# Substitutions in a minibinder against a putative acyl-CoA transferase

The target is a putative acyl-CoA transferase/carnitine dehydratase from Pseudomonadota.

Target sequence: MASKTEQILQALHSLLKAIPSATVLRNFALPTRIPADGLIILRDGDPGEPEQSLGGVGGCYYQHAVEIEIIVQHGDAAQRQSQFDDLLMTIASALDADSTLNGLIFGMTYGRPAIQLEHEEGAAPLLGGIIELTLDYETSSPIS

Starting binder sequence: SRMRELAVGIFEEMAANSDDPEFKARVAELLDRFQAAETDEEEERVFEELKQALREYLERRRQ

Predicted structure:
């Protein structure tokens, strides 16, 4: 039986994998070939230090930052930007469709992606971005 | 499957947020068929049609 933190990450990974328009990986190095539909990499991050209730009653509360990395590759700049924007919209729709991960978490918040264009020799340009997603949840102990 | 059920929820959210009437109507029709499906094969066919509808919608948005 997985810990609650691992169950939450597995649920998030499954939600992202349900996105019909991209390949989704978890904690994976950037592959040499980017899928034509685009690539999403979930990076687990670190749950950080929990907040515990006074007197030790109740659970450990986390604001767990994970990263959703998005990569598209296309030779045409306008198509590259459109594909990236479409993928961002699809990710936002996925997160809005299940913002509590079927009740495993209290909720999630995310900011605007940090964008980076990379110029690769001998290949079409990459457009990447990272969305920091904060998961708000509790566990019964730091290891549960 | 659970994966397809999650994906259906994503399509539903996308259609709710879209102002494209062709996409909204097509997704609504396909969601009705998904709920009525009795076999994995029927679900898979509907899911493939949903993916095609999404591709067509995204292409229209890019124009």
């Amino acid at each position: 039986m997985a810990s609650k933190t691992e169950q939450i990450l597995q649920a998030l990974h499954s939600l992202l994998k349900a996105i019909p328009s991209a390949t989704v990986l978890r904690n994976f190095a950037l592959p040499t070939r980017i899928p034509a539909d685009g690539l999403i990499i979930l990076r687990d991050g670190d749950p950080g230090e929990p907040e515990q209730s006074l007197g030790g009653v109740g659970g450990c509360y986390y604001q767990h930052a994970v990263e959703i990395e998005i990569i598209v590759q296309h030779g045409d700049a306008a198509q590259r930007q459109s594909q990236f924007d479409d993928l961002l919209m699809t990710i936002a729709s996925a997160l809005d469709a299940d913002s509590t991960l079927n009740g495993l978490i209290f909720g999630m918040t995310y900011g605007r992606p940090a964008i980076q264009l990379e110029h690769e020799e001998g290949a079409a340009p990459l457009l990447g971005g990272i969305i920091e997603l904060t998961l708000d949840y509790e566990t019964s102990s730091p290891i549960s | 499957s659970r994966m397809r059920e999650l994906a259906v929820g994503i399509f539903e959210e996308m259609a709710a947020n879209s102002d494209d009437p062709e996409f909204k109507a097509r997704v609504a029709e396909l969601l009705d068929r998904f709920q009525a499906a009795e076999t994995d094969e029927e679900e898979e066919r509907v899911f493939e049609e949903l993916k095609q509808a999404l591709r067509e919608y995204l292409e229209r948005r890019r124009q």

All structures and binding effects described here are computed, not measured.

## I10M and R61M

Binder Ile10 sits against target Ala18, Ile19 and Ala94, while binder Arg61 forms salt bridges with target Asp85 and Asp86 and touches Met89. What happens when both become methionine?

Result: The variant ranks far lower than the start, which remains the working design. No reliable complex is predicted. Losing either the branched shape of isoleucine or the charge of arginine could be responsible.

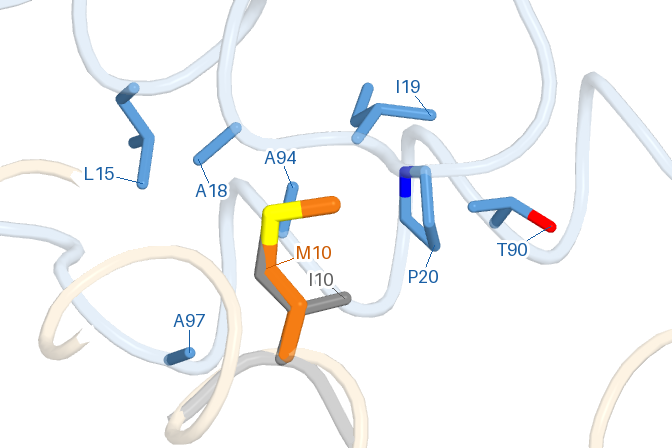
I10M overlaid on the earlier pose near target Ala18, Ile19 and Ala94, with the old side chain gray, the new one orange and target residues blue. Here and below, any dashes link polar atoms that lie close in one sampled model; some don't hold up in repeat predictions, and the text doesn't count them.

## I10F and K51F

Can phenylalanine replace both binder Ile10, beside target Ala18, Ile19 and Ala94, and binder Lys51, which rests on target Pro20?

Result: Predicted affinity falls sharply, and the binder's placement becomes uncertain. A ring may be too bulky for the space Ile10 fills, though K51F could also contribute.

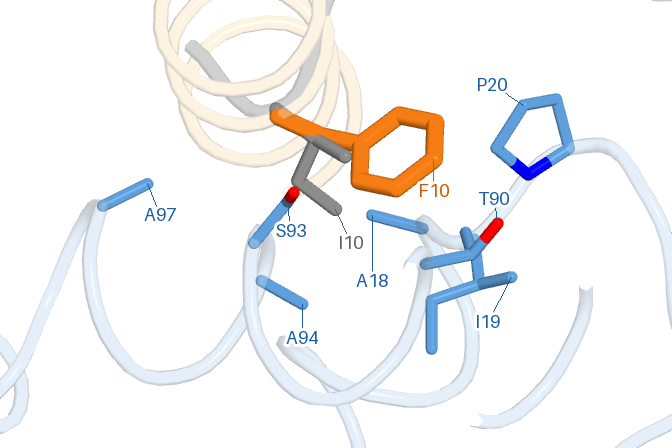
I10F overlaid on the earlier pose, among target Ala18, Ile19 and Ala94.

## A7L and M14A

In the binder's first helix, Ala7 touches target Ala18, and Met14 grazes target Thr90 and Ser93. What comes of enlarging the first and trimming the second?

Result: The pair is predicted to impair binding severely, leaving no dependable structure to inspect. Leucine may fit poorly, or Met14 may matter more than its light contacts suggest.

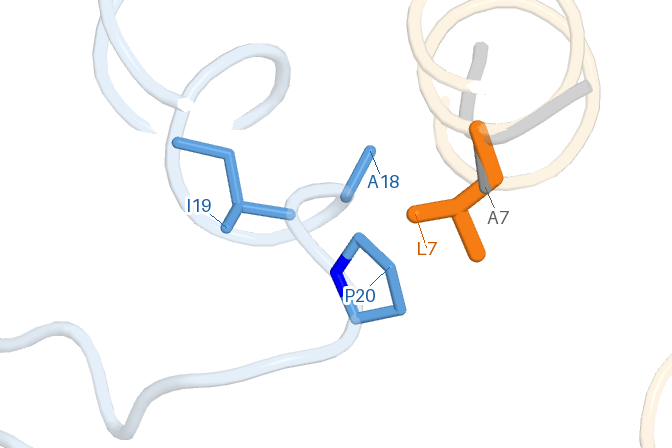
A7L overlaid on the earlier pose, beside target Ala18, Ile19 and Pro20.

## N17K

Farther along that helix, binder Asn17 only just reaches target Ser93. How does a longer, positively charged lysine fare?

Result: Predicted affinity rises greatly, and this variant becomes the working design. The lysine lies against target Asp96 and forms a salt bridge with it. The gain probably comes from giving this acid an oppositely charged partner, especially as the binder's own negative Glu13 is close by.

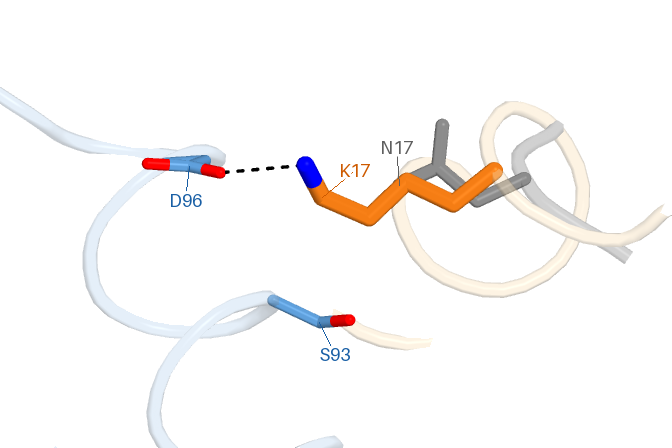
N17K with target Ser93 and Asp96.

## L6M and R61F

Binder Leu6 lies against target Ser14, Leu15 and Ala18, and binder Arg61 pairs with target Asp85 and Asp86 beside Met89. What if they become methionine and phenylalanine, respectively?

Result: This variant ranks much lower than the working design and yields no trustworthy pose. Phenylalanine cannot form salt bridges, and flexible methionine may fit less snugly than leucine, but their effects cannot be separated.

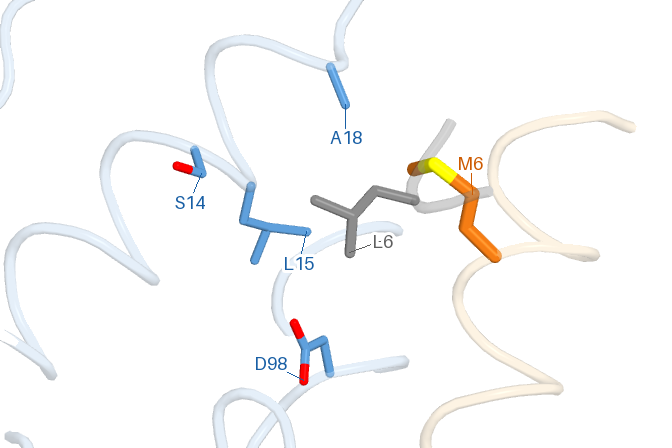
L6M near target Ser14, Leu15 and Ala18.

## L54E

Leu54, in the binder's third helix, touches target Pro20. How does glutamate do in its place?

Result: This single substitution is predicted to impair binding greatly, and no clear binding arrangement emerges. A charge beside the nonpolar proline ring would likely have to shed water without gaining a partner.

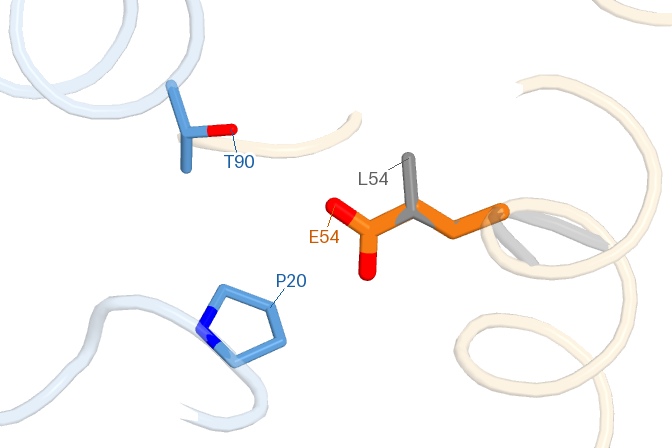
L54E overlaid on the earlier pose, with target Pro20 and Thr90.

## F11N

Binder Phe11 meets target Pro20 from the first helix. What follows when it becomes a small, polar asparagine?

Result: Predicted affinity falls. Asn11 keeps no stable contact with the target. Binder Ala7 leaves target Ala18, and binder Lys17 sits less closely against target Asp96, although binder Arg2 gains target Asp98 and Asn102 and binder Met14 reaches target Met89. Aromatic rings pair well with proline, and losing that pairing probably outweighs these gains.

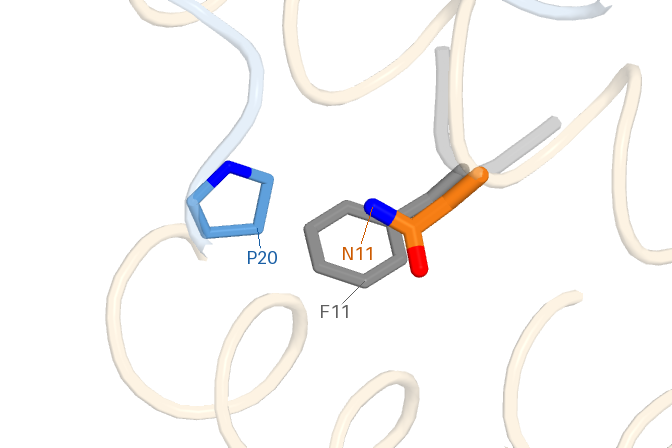
F11N beside target Pro20.

## K17G

Binder Lys17 lies against target Asp96 in a salt bridge. What does glycine do here?

Result: The variant ranks far lower. With no side chain, Gly17 has no lasting hold on the target. The missing salt bridge is the likely cause, perhaps compounded by glycine's tendency to destabilize helices.

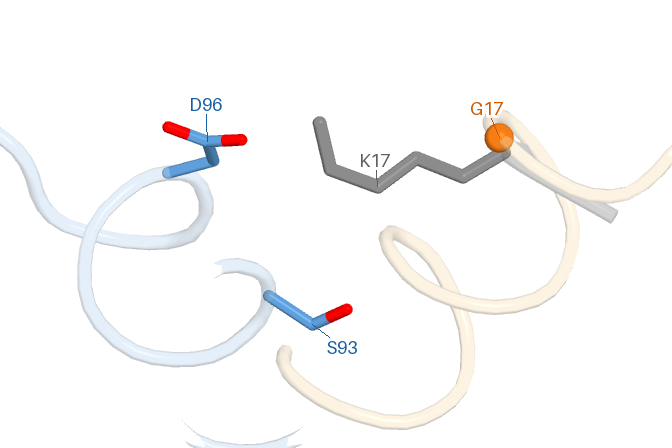
K17G with target Ser93 and Asp96.

## M3Q and L58F

Binder Met3 touches target Lys17 and Ala18, while binder Leu58, in the third helix, touches target Asp86. How do glutamine at position 3 and phenylalanine at 58 compare?

Result: Together they are predicted to improve binding, and both enter the working design. Gln3 makes a hydrogen bond to the backbone of target Ser14, and Phe58 reaches target Met89 as well as Asp86. Either the new polar bond or the ring's contact with methionine could explain the gain.

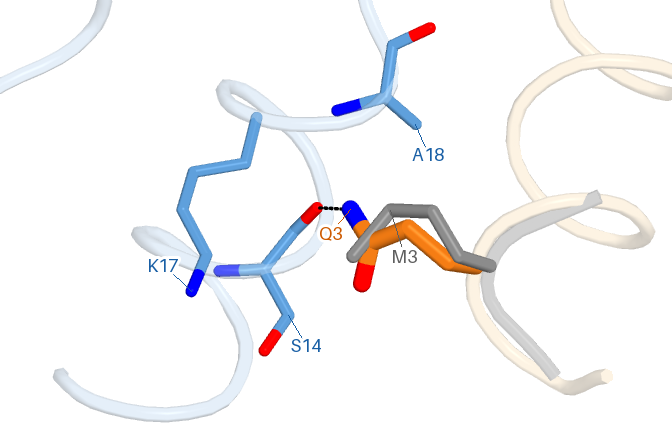
M3Q near target Ser14, Lys17 and Ala18.

## Q3L

Binder Gln3 now hydrogen-bonds to the backbone of target Ser14. What happens with nonpolar leucine instead?

Result: Predicted affinity is essentially unchanged, so the working design keeps Gln3. Leucine rests on target Lys17 and Ala18, as methionine did. Nonpolar contact and the hydrogen bond seem to be worth about the same here.

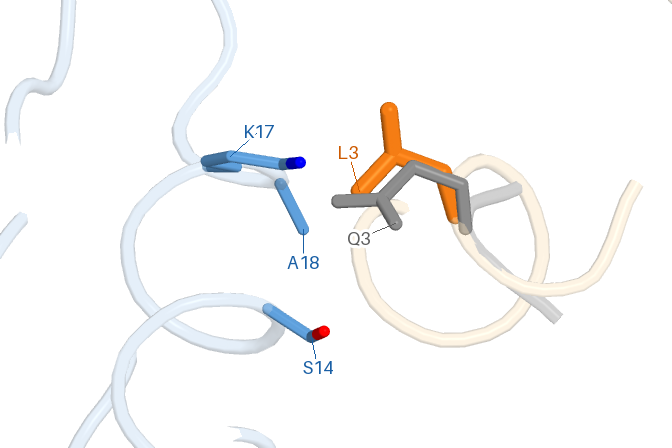
Q3L near target Ser14, Lys17 and Ala18.

## A7I

Binder Ala7 offers a methyl group to target Ala18. What is the effect of a larger, branched isoleucine?

Result: The variant ranks higher and becomes the working design. Ile7 still touches target Ala18. Elsewhere, binder Arg2 gains a salt bridge with target Asp98 and contact with Asn102, binder Phe47 reaches target Pro20, and binder Arg61 loses its salt bridges to target Asp85 and Asp86. Isoleucine may fill the space better and shift how the binder sits. The earlier drop with A7L and M14A may therefore reflect leucine's shape or the loss of Met14 more than bulk alone.

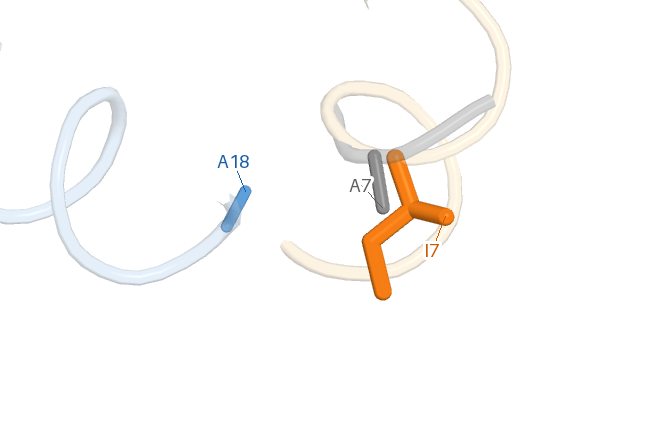
A7I beside target Ala18.

## R55E and F58I

Binder Arg55 brushes target Ser21, and binder Phe58 spans target Asp86 and Met89. What if the first reverses its charge and the second becomes isoleucine?

Result: Predicted affinity falls steeply. Glu55 makes no consistent target contact, Ile58 keeps target Asp86 but misses Met89, and binder Ile7 loses target Ala18. Shorter reach at position 58 plausibly contributes, as may extra negative charge facing an acidic target.

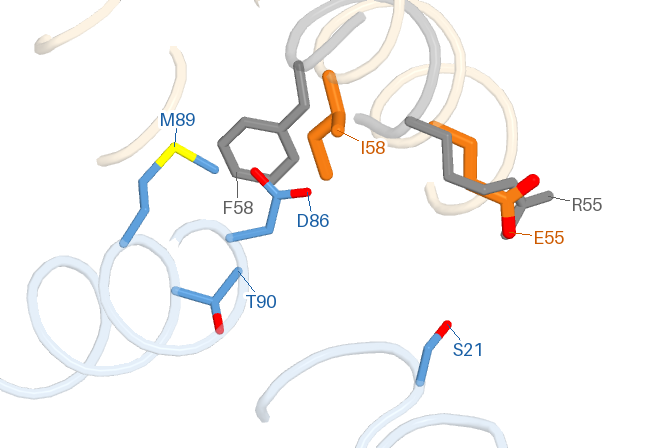
R55E and F58I with target Ser21, Asp86 and Met89.

## L6R and E13Q

Binder Leu6 touches target Ser14, Leu15 and Ala18. Binder Glu13 lies along target Ser93, Ala97 and the similarly charged Asp96. How do arginine at 6 and neutral glutamine at 13 fare?

Result: The pair ranks lower. Arg6 loses target Ala18 and Gln13 loses target Ala97, while each keeps its other neighbors. Binder Gln3 regains its bond to target Ser14, and binder Arg61 its bridges to target Asp85 and Asp86. Placing a charge in the largely nonpolar site at 6 may cost more than relieving repulsion at 13 returns, but neither substitution is tested alone.

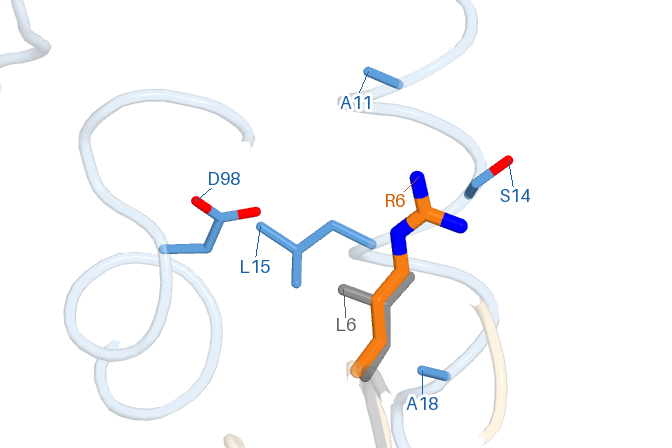
L6R near target Ser14, Leu15 and Ala18.

## L6F and F11R

With binder Leu6 against target Ser14, Leu15 and Ala18, and binder Phe11 on target Pro20, what comes of phenylalanine at 6 and arginine at 11?

Result: These substitutions are predicted to impair binding heavily, and the binder cannot be placed reliably. Removing the ring from beside target Pro20 probably hurts, as with F11N, and Phe6 may add crowding.

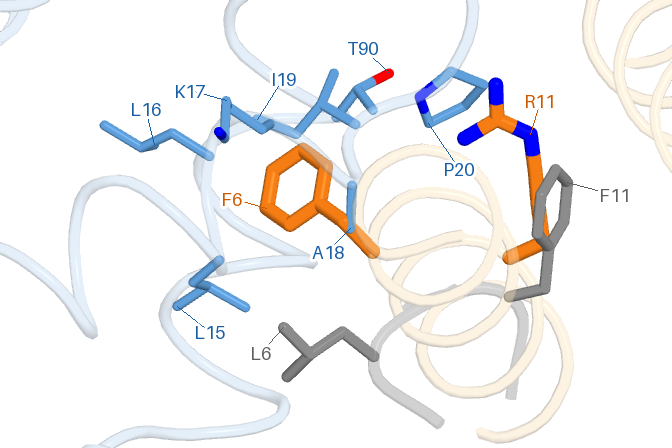
L6F and F11R overlaid on the earlier pose, near target Leu15, Ala18 and Pro20.

## K17S

Can a short, polar serine stand in for binder Lys17, the salt-bridge partner of target Asp96?

Result: Predicted affinity falls, and Ser17 finds no steady partner on the target. Asparagine, glycine and serine all trail lysine, which suggests that this position depends on reach and positive charge.

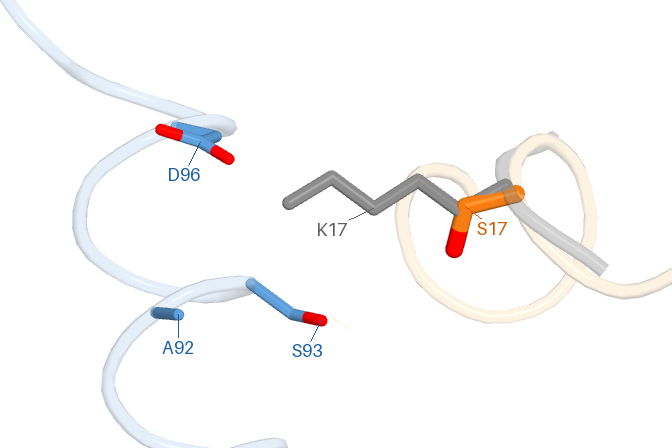
K17S with target Ala92, Ser93 and Asp96.

## F11W and E13K

Binder Phe11 rests on target Pro20, and binder Glu13 on target Ser93, Asp96 and Ala97. What happens with a larger ring at 11 and a positive charge at 13?

Result: The variant ranks much lower, without a credible model of the complex, so contacts cannot explain the drop. Lysine would seem to suit target Asp96, but it might repel binder Lys17, or tryptophan might be too large for its site.

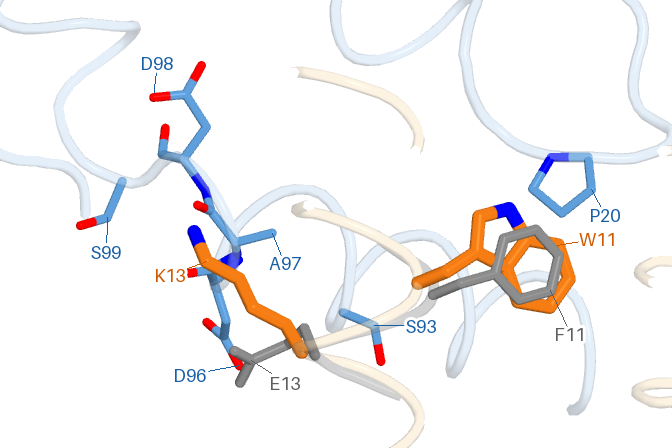
F11W and E13K overlaid on the earlier pose, with target Pro20, Ser93 and Asp96.

## R61M

In the working design, binder Arg61 touches target Met89 and forms no salt bridge with the target. What does methionine do here on its own?

Result: The two designs rank about level, and Arg61 stays. Met61 touches target Met89 too, so a long side chain seems to be enough. This points toward I10M as the cause of the first variant's drop, with the caveat that Arg61 had salt bridges to lose in that design.

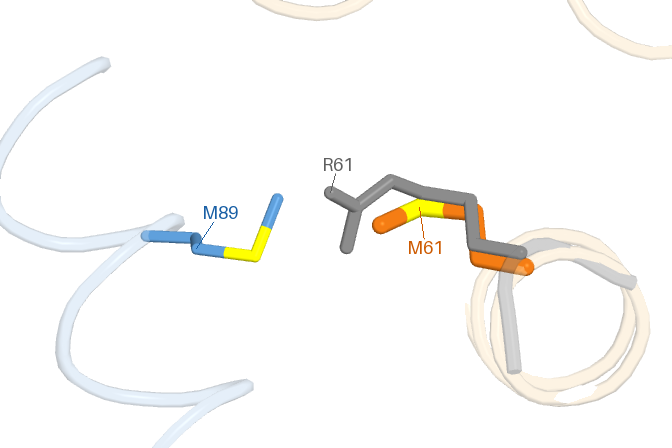
R61M beside target Met89.

## F58L

Binder Phe58 contacts target Asp86 and Met89. What happens when it returns to the starting leucine?

Result: The reversal is predicted to impair binding, so Phe58 stays. Leu58 reaches only target Asp86, while binder Ile7 loses target Ala18 and binder Phe47 loses target Pro20. This variant isolates a benefit of phenylalanine, whose reach to target Met89 may help seat the rest of the interface.

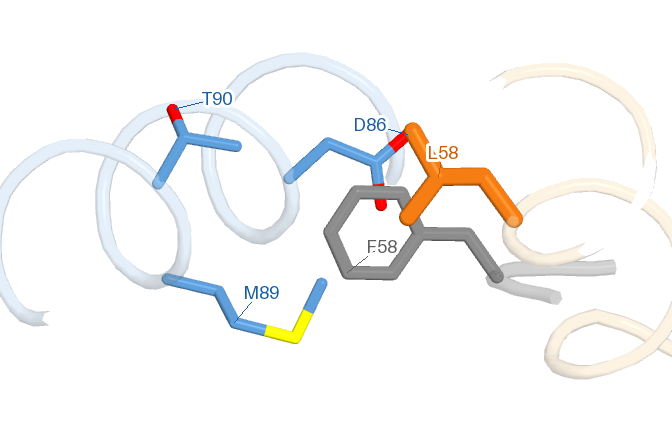
F58L with target Asp86, Met89 and Thr90.

## The design with M3Q, A7I, N17K and L58F

The best design of the series carries these four substitutions. It ranks far higher than the start, and its interface is predicted with confidence.

Final binder sequence: SRQRELIVGIFEEMAAKSDDPEFKARVAELLDRFQAAETDEEEERVFEELKQALREYFERRRQ

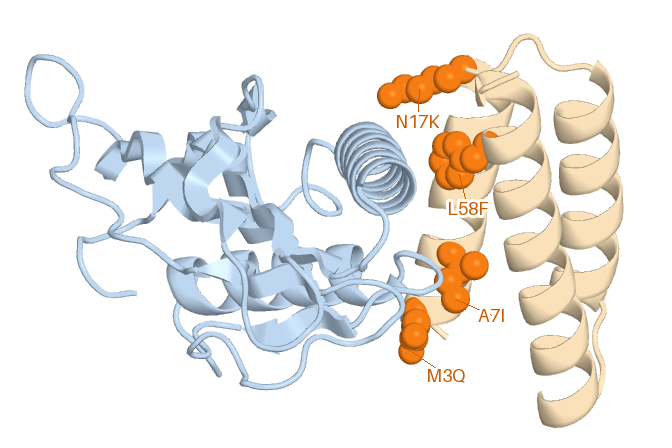
The whole final complex, with the target pale blue, the binder pale orange and the side chains that differ from the start as orange spheres.

## What does this target want from a binder?

The predictions favor a nonpolar center over target Leu15, Ala18, Ile19, Pro20 and Ala94. The binder's first helix supplies it through Leu6, Ile7, Ile10 and an aromatic Phe11, while Phe47 and Lys51 of its third helix also meet target Pro20. Around this center, the best-supported choices are a long, positive side chain at binder position 17 for target Asp96, and phenylalanine at 58 to reach target Met89. Binder Arg2 and Arg62 add modelled salt bridges to target Asp98 and Asp86, respectively, though no variant tests them. Binder positions 3 and 61 are more forgiving, accepting leucine and methionine, respectively.

The predictions disfavor short, uncharged residues at binder position 17, asparagine at 11, an acid at 54 and a smaller aliphatic side chain at 58. Replacements of binder Leu6, Ile10 or Glu13 also rank lower, but always alongside a second substitution, so the case for keeping each is less certain.